Interviewer: A strand arginine stands out at this site, pairing with the glutamate that ends the binder. The target is a putative bacterial acetyltransferase: MPSESASPSSLEFVRIEFQSDLYRQAIALRHAVLRQPLGLAFSSTQIAAEHDQLHFGMLGGNALLACVSVMLVSPQKAKIRQMAVDATLQGRGIGSDLVSRVELELKTMGVQCIELHAREVARRFYERLGYAVTGEPFTEVTLPHIKMTKTIVTC

The starting design is an 87-residue minibinder: QSISKKELIEILDILGRYLDPKDKKEIKKEALKAVSKKDYKKIKKLLKKAVNKADKDYFILQRNKLLKYAKEGDFEAFGGLAANFAE

Backbone model:
């Protein structure tokens, strides 16, 4: 039986301000889902460097259930990074909804191409969202990764 | 400022994804020699070389910060920014 967890229809897409309370929840969620970044001696400076990135999430009530960050590589190209969905809610379409809403935001900003470094286990998730493999496999943070891209302008 | 061998390898592995394989191999080999000799002046030069040889279109918005940190020898800030190009 479903519990009192937030229903999908009550989830709110939000912009997350750097260093806000929601941003602190995003950091905690990223840590829990992606596991501690690989022994980064630079973790505080890594977070500080996120000040000029875009941060988004899905709220259920007061809880941040999913988050993602976007780095603008150029005026026309963005990189999606740090995608995390609460482990108890994975497989419910929350992640795909979050990515789709971010793509719409980026399109309104003039972004034409989105890239990401997917963990190999997440490759099919992004393929279902229209991302394509565009590079050779590589190891990142000790895990196998693949570069994927999507063009978000109409033909 | 100083940098450990482990930290340097992590930085170069991230930057190396944006370098052609020949430049990646050459820069990593030189950097490992430099860190074993604690030659931080050479390490600063090698990090600048890596940023300059990386795909410039990919780095347009962050390139000047990376070059600044490398020039200053601020390896902590350099590493923190470079980590943002990882997953």
């Amino acid at each position: 039986m479903p519990s009192e967890s937030a229903s999908p229809s009550s989830l709110e897409f939000v912009r997350i301000e750097f260093q806000s309370d929601l941003y602190r929840q995003a950091i905690a969620l990223r840590h829990a889902v992606l596991r501690q970044p690989l022994g980064l001696a630079f973790s505080s400076t890594q977070i500080a460097a996120e000040h000029d990135q875009l941060h988004f999430g899905m709220l259920g009530g007061n809880a941040l259930l999913a988050c993602v960050s976007v780095m603008l590589v150029s005026p026309q190209k963005a990189k999606i990074r740090q995608m995390a969905v609460d482990a108890t809610l994975q497989g419910r379409g929350i992640g795909s909804d979050l990515v789709s809403r971010v793509e719409l935001e980026l399109k309104t900003m003039g972004v034409q191409c989105i890239e990401l470094h997917a963990r190999e286990v997440a490759r099919r998730f992004y393929e279902r969202l229209g991302y394509a493999v565009t590079g050779e496999p590589f190891t990142e943070v000790t895990l196998p990764h693949i570069k994927m891209t999507k063009t978000i302008v109409t033909c | 400022q100083s940098i450990s061998k482990k930290e340097l390898i992590e930085i170069l592995d991230i930057l190396g994804r944006y370098l052609d394989p020949k430049d990646k191999k050459e820069i990593k080999k030189e950097a490992l020699k430099a860190v074993s000799k604690k030659d931080y002046k050479k390490i600063k030069k090698l990090l600048k070389k890596a940023v300059n040889k990386a795909d410039k279109d990919y780095f347009i918005l962050q390139r000047n910060k990376l070059l600044k940190y490398a020039k200053e020898g601020d390896f902590e800030a350099f590493g923190g920014l470079a980590a943002n190009f990882a997953e």

Designer: All structures and binding effects here are computed, not measured, and may be mistaken. Each step is compared with the reference, the best design so far.

Interviewer: With Glu76 to Met and Phe85 to Asn, does the binder attach better?

Designer: No, less well in the prediction. The binder's Glu76 lies against target Thr45, and its Phe85 against target Met71. The variant has no reliable placement. Losing the ring may matter, but the substitutions aren't separated.

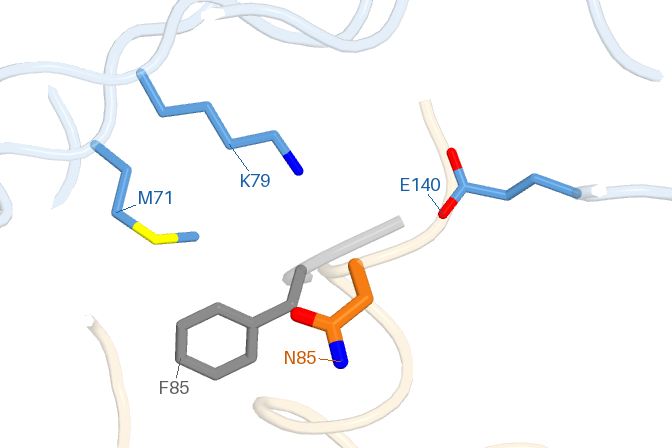
Phe85 to Asn near target Met71, Lys79 and Glu140, with the old side chain gray, the new orange and target residues blue. Each close-up shows one of several predicted models, with close polar atoms joined by dashes; a bond that most other predictions lack is treated as absent in the text.

Interviewer: True or false: Lys65 to Tyr with Phe75 to Met would outperform the reference.

Designer: False, it is predicted to underperform. Lys65 hydrogen-bonds to target His51 and forms a salt bridge with Asp52, which neutral tyrosine cannot replace. Phe75 only grazes the target. The variant's position is uncertain.

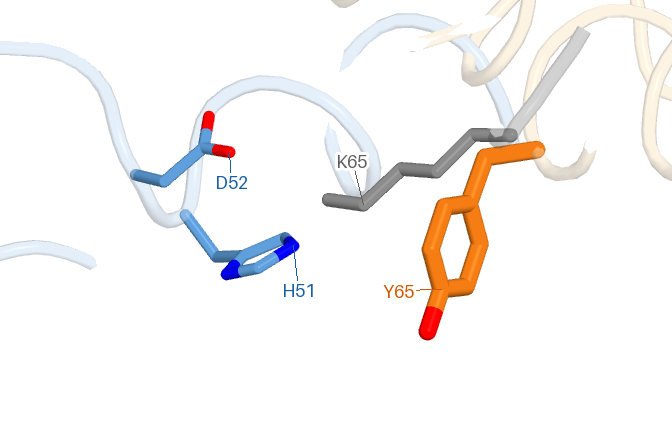
Lys65 to Tyr, overlaid on the earlier pose, near target His51 and Asp52.

Interviewer: Do Tyr58 to Met, Leu61 to Tyr and Gly80 to Lys make a better or worse binder?

Designer: A worse one, as modelled, with no dependable pose. Methionine lacks the hydroxyl Tyr58 offers target Glu115. Leu61 rests on target residues 72 to 74, and Gly80 skims the helix around Thr45. Any of the substitutions could be responsible.

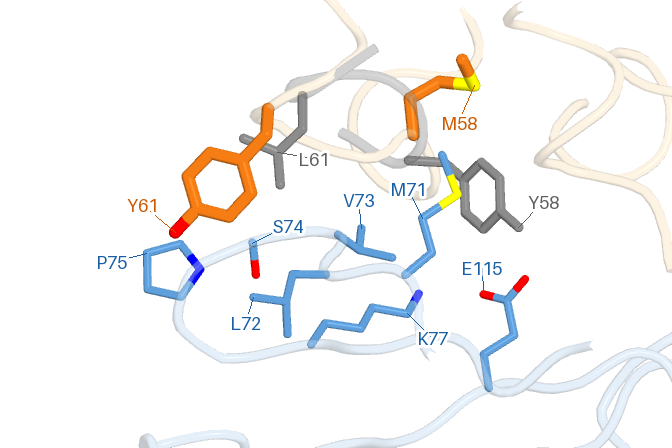
Leu61 to Tyr and Tyr58 to Met near target Leu72, Val73, Ser74 and Glu115.

Interviewer: Does Leu61 to Lys with Gly80 to Gln bind more tightly?

Designer: No, less tightly by prediction, and its placement is unclear. Lysine brings charge to a partly hydrophobic patch, while glutamine may crowd the target helix beside Gly80.

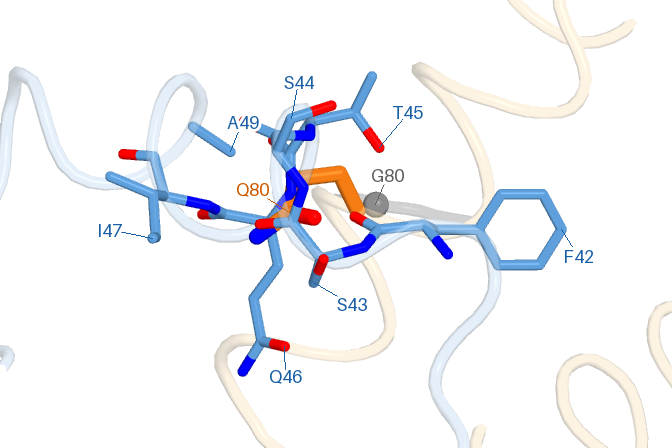
Gly80 to Gln, overlaid on the earlier pose, near target Thr45, Gln46 and Ala49.

Interviewer: Is binding enhanced by Asp57 to Glu with Leu61 to Tyr?

Designer: Yes, predicted binding is greatly enhanced, and this becomes the reference. Tyr61 keeps leucine's contacts with target Leu72, Val73 and Ser74 and also reaches Pro75, a good partner for a ring. Glu57, like aspartate, only brushes the target. Neither substitution is isolated, but Tyr61's earlier setback may reflect its companions.

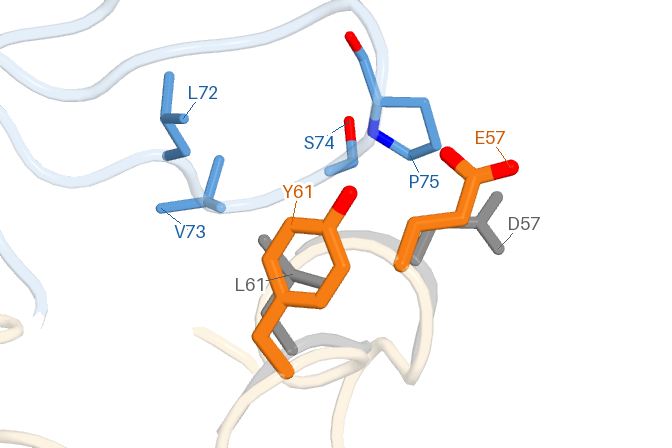
Leu61 to Tyr and Asp57 to Glu beside target Leu72, Val73, Ser74 and Pro75.

Interviewer: Were the binder to carry Gln62 to Tyr, how would it fare?

Designer: Likely better than the reference, so it carries forward. Glutamine has no lasting contact, whereas tyrosine hydrogen-bonds to target Asp52 and lies against Met71, apparently suiting a mixed polar and greasy spot. Binder Leu81 also gains target Ala49, while the first helix leaves target Phe42.

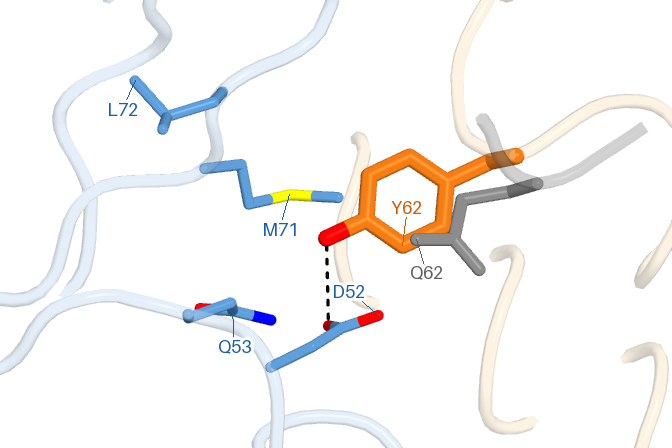
Gln62 to Tyr beside target Asp52, Gln53 and Met71.

Interviewer: Does it attach better after Phe59 to Met, Glu76 to Gln and Ala86 to Leu?

Designer: No, it is expected to attach less well. Gln76 keeps the backbone hydrogen bond to target Thr45 but no longer nestles against it. Positions 59 and 86 keep their contacts, leaving the cause unclear.

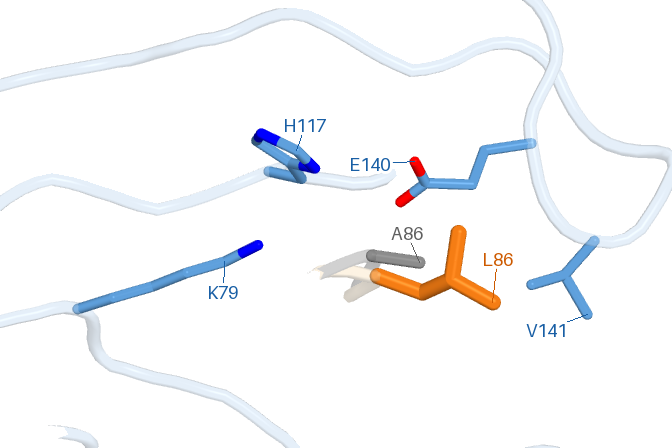
Ala86 to Leu near target Lys79, His117 and Glu140.

Interviewer: True or false: Arg17 to Met, Tyr18 to Ala and Glu87 to Leu would beat the reference.

Designer: False, the prediction falls far below it, with no trustworthy pose. Arg17 pairs with target Glu140 and Glu87 with target Arg119, and neither salt bridge can survive a nonpolar replacement. Tyr18, lightly touching the target, loses its ring too.

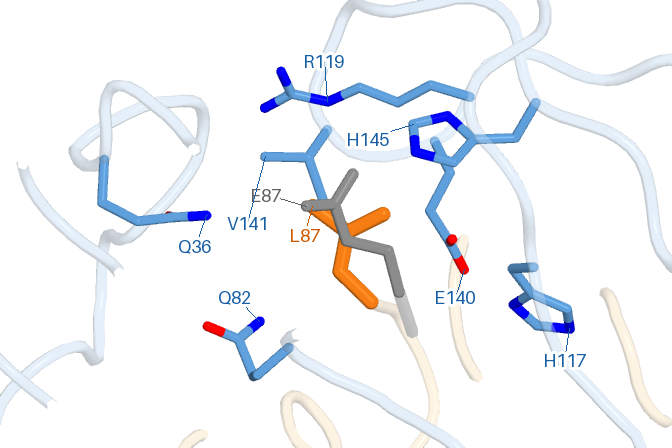
Glu87 to Leu near target Gln82, Arg119 and His145.

Interviewer: Is Ala86 to Tyr alone better or worse?

Designer: Worse, by prediction. It still touches target Glu140, but its backbone hydrogen bond to Lys79 disappears, and binder Arg17 sits less snugly against Glu140. The ring may be too bulky here.

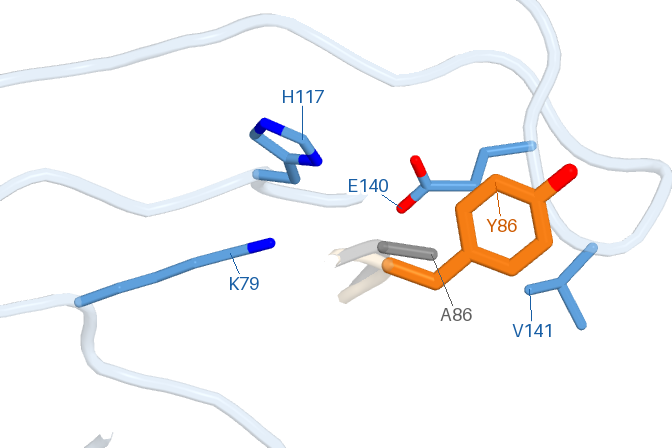
Ala86 to Tyr near target Lys79, His117 and Glu140.

Interviewer: Do Arg17 to Asp, Tyr62 to Leu and Glu87 to Gln tighten binding?

Designer: No, modelled binding is far weaker and the placement unresolved. Asp17 would face target Glu140 with like charge, Leu62 cannot hydrogen-bond to target Asp52, and Gln87 lacks the charge for target Arg119. Their shares are unknown.

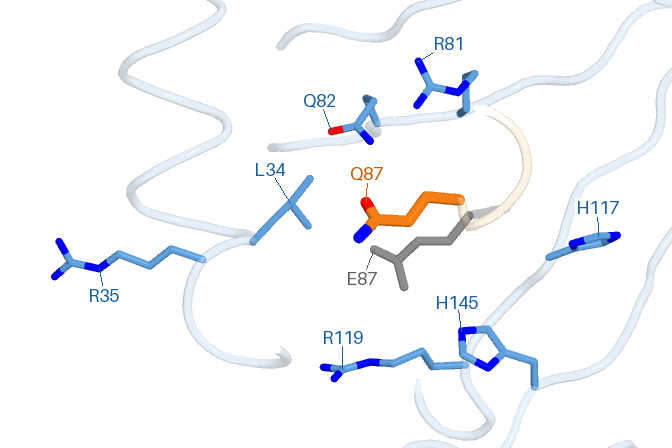
Glu87 to Gln near target Arg35, Arg119 and His145.

Interviewer: Is binding enhanced by Glu57 to Ile?

Designer: No, the prediction has it diminished. Both side chains merely skim target Val73 and Ser74, but binder Ile60 loses a backbone hydrogen bond with Val73. Branched isoleucine may shift the loop.

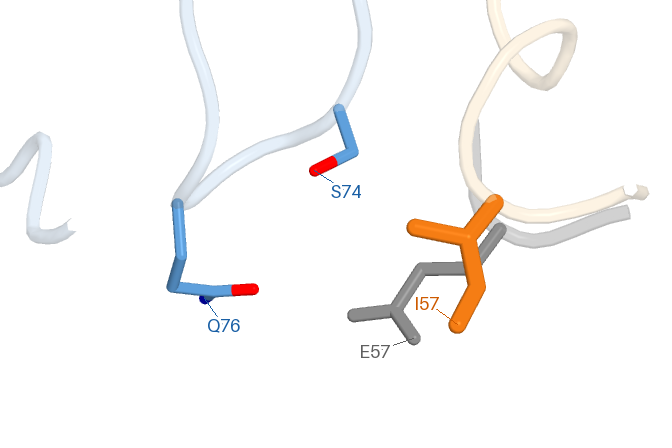
Glu57 to Ile near target Ser74 and Gln76.

Interviewer: How would Ser2 to Thr, Leu19 to Met and Ala77 to Lys fare?

Designer: Likely better than the reference, and all are kept. Positions 2 and 19 stay clear of the target, and 77 only grazes its Thr45. Binder Tyr18 gains hydrogen bonds to target Glu115 and His117, while Lys65 loses its bond to His51. The benefit seems indirect and can't be assigned to one substitution.

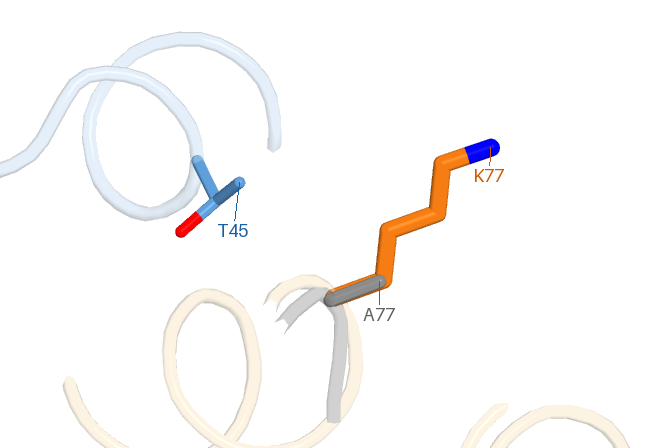
Ala77 to Lys near target Thr45.

Interviewer: Does it attach better with Gln1 to Gly, Ser36 to Lys and Ile60 to Ser?

Designer: No, about as before in the model, so the reference stands. Positions 1 and 36 have no stable target contact. Ser60 loosens isoleucine's contact with target Ser74, perhaps offset by small gains elsewhere, such as binder Tyr62 reaching Val73.

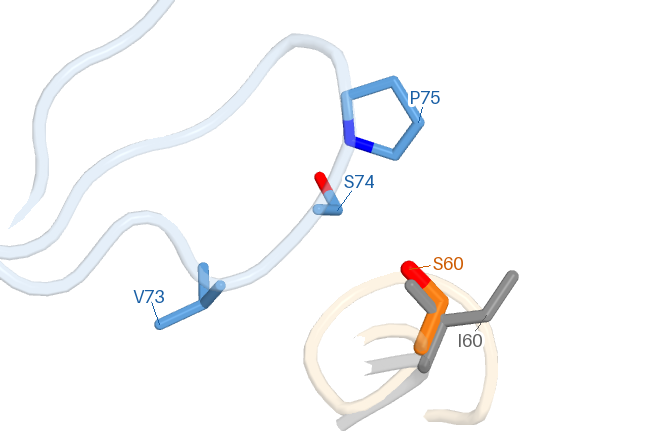
Ile60 to Ser near target Val73, Ser74 and Pro75.

Interviewer: True or false: Ile60 to Val with Tyr62 to Gln would outperform the reference.

Designer: False, it is expected to underperform. Val60 keeps target Ser74 and adds a backbone bond with Val73, but Gln62 gives up the hydrogen bond to Asp52 and the contact with Met71. That fits tyrosine's earlier benefit. Binder Glu87 also loses a salt bridge the reference makes with target Arg35.

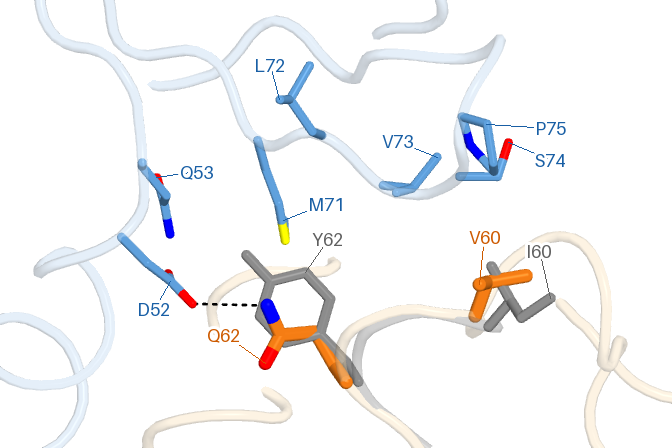
Tyr62 to Gln and Ile60 to Val near target Asp52, Met71, Val73 and Ser74.

Interviewer: Better or worse with Phe59 to Val, Gly80 to Phe and Ala86 to Lys?

Designer: Much worse, as computed, without a credible pose. Phe59 hardly meets the target. Phe80 may crowd the target helix, and Lys86 brings positive charge near target Lys79. Every replacement of Gly80 so far accompanies an uncertain pose, though always with other substitutions.

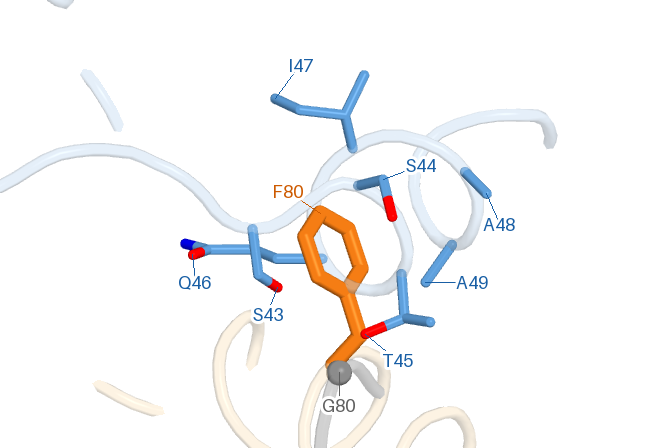
Gly80 to Phe, overlaid on the earlier pose, near target Thr45, Gln46 and Ala49.

Interviewer: Does Glu87 to Tyr bind more tightly?

Designer: No, less tightly by prediction. Tyrosine keeps contact with target Val141 but loses the salt bridges to Arg35 and Arg119 and the hydrogen bond to His145. The binder's first helix regains target Phe42, apparently too little compensation. This suggests the pocket wants an acid.

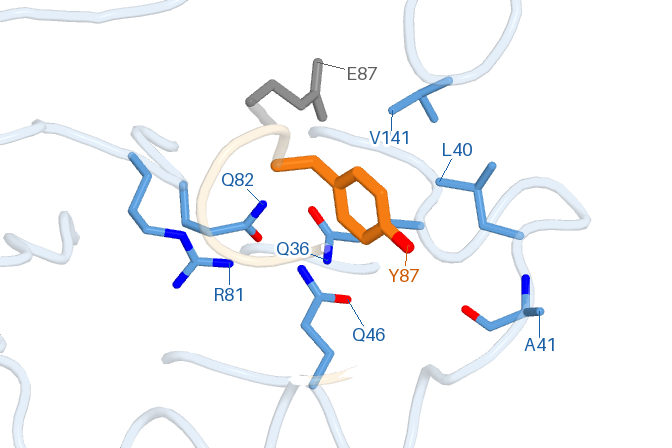
Glu87 to Tyr near target Arg81, Gln82 and Val141.

Interviewer: Is binding enhanced by Asn84 to Gln with Ala86 to Val?

Designer: No, predicted binding is sharply diminished. Gln84 keeps asparagine's hydrogen bonds to target Gln46, Gln53 and Arg81, while Val86's backbone bond moves from Lys79 to Arg81. Binder Tyr18, Glu76 and Leu81 all lose contacts, so the added bulk may displace the binder.

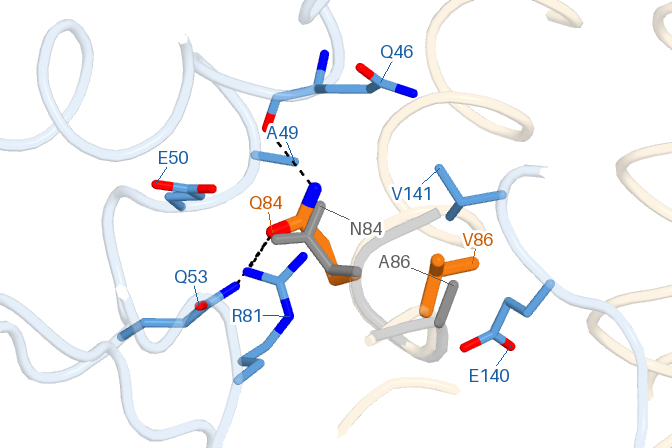
Asn84 to Gln and Ala86 to Val near target Gln46, Gln53, Arg81 and Glu140.

Interviewer: Which design is best overall?

Designer: The one carrying Ser2 to Thr, Leu19 to Met, Asp57 to Glu, Leu61 to Tyr, Gln62 to Tyr and Ala77 to Lys. It has a confident modelled interface and is predicted to bind far better than the start: QTISKKELIEILDILGRYMDPKDKKEIKKEALKAVSKKDYKKIKKLLKKAVNKADKEYFIYYRNKLLKYAKEGDFEKFGGLAANFAE

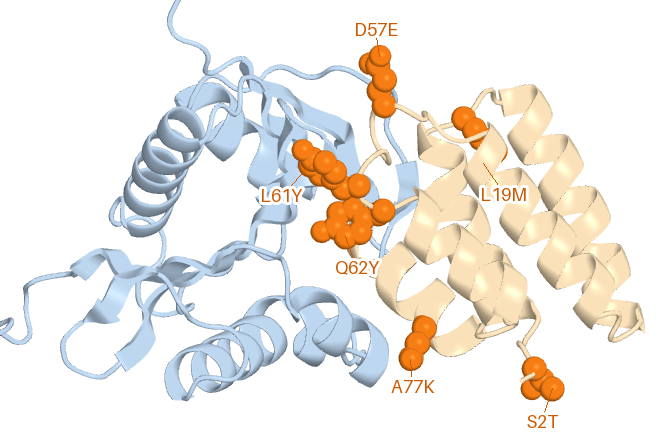
The final complex, target pale blue and binder pale orange, with side chains that differ from the start as orange spheres.

Interviewer: So what does this target want?

Designer: The predictions favor an acid at binder position 87, facing target Arg35, Arg119 and His145, and a tyrosine at 62, spanning target Asp52 and Met71. Single substitutions support both, along with alanine over tyrosine at 86 and glutamate over isoleucine at 57.

Less directly, they favor more binder tyrosines along the target's strands: Tyr61 reaching Pro75, and Tyr18 and Tyr58 bonding to Glu115. Binder Arg17 and Lys65 supply positive charge for target Glu140 and Asp52, Asn84 provides compact hydrogen bonding, and Phe85 covers target Met71. They argue against removing those charges or adding bulk at binder positions 80, 84 and 86, though most of that evidence comes from combined substitutions.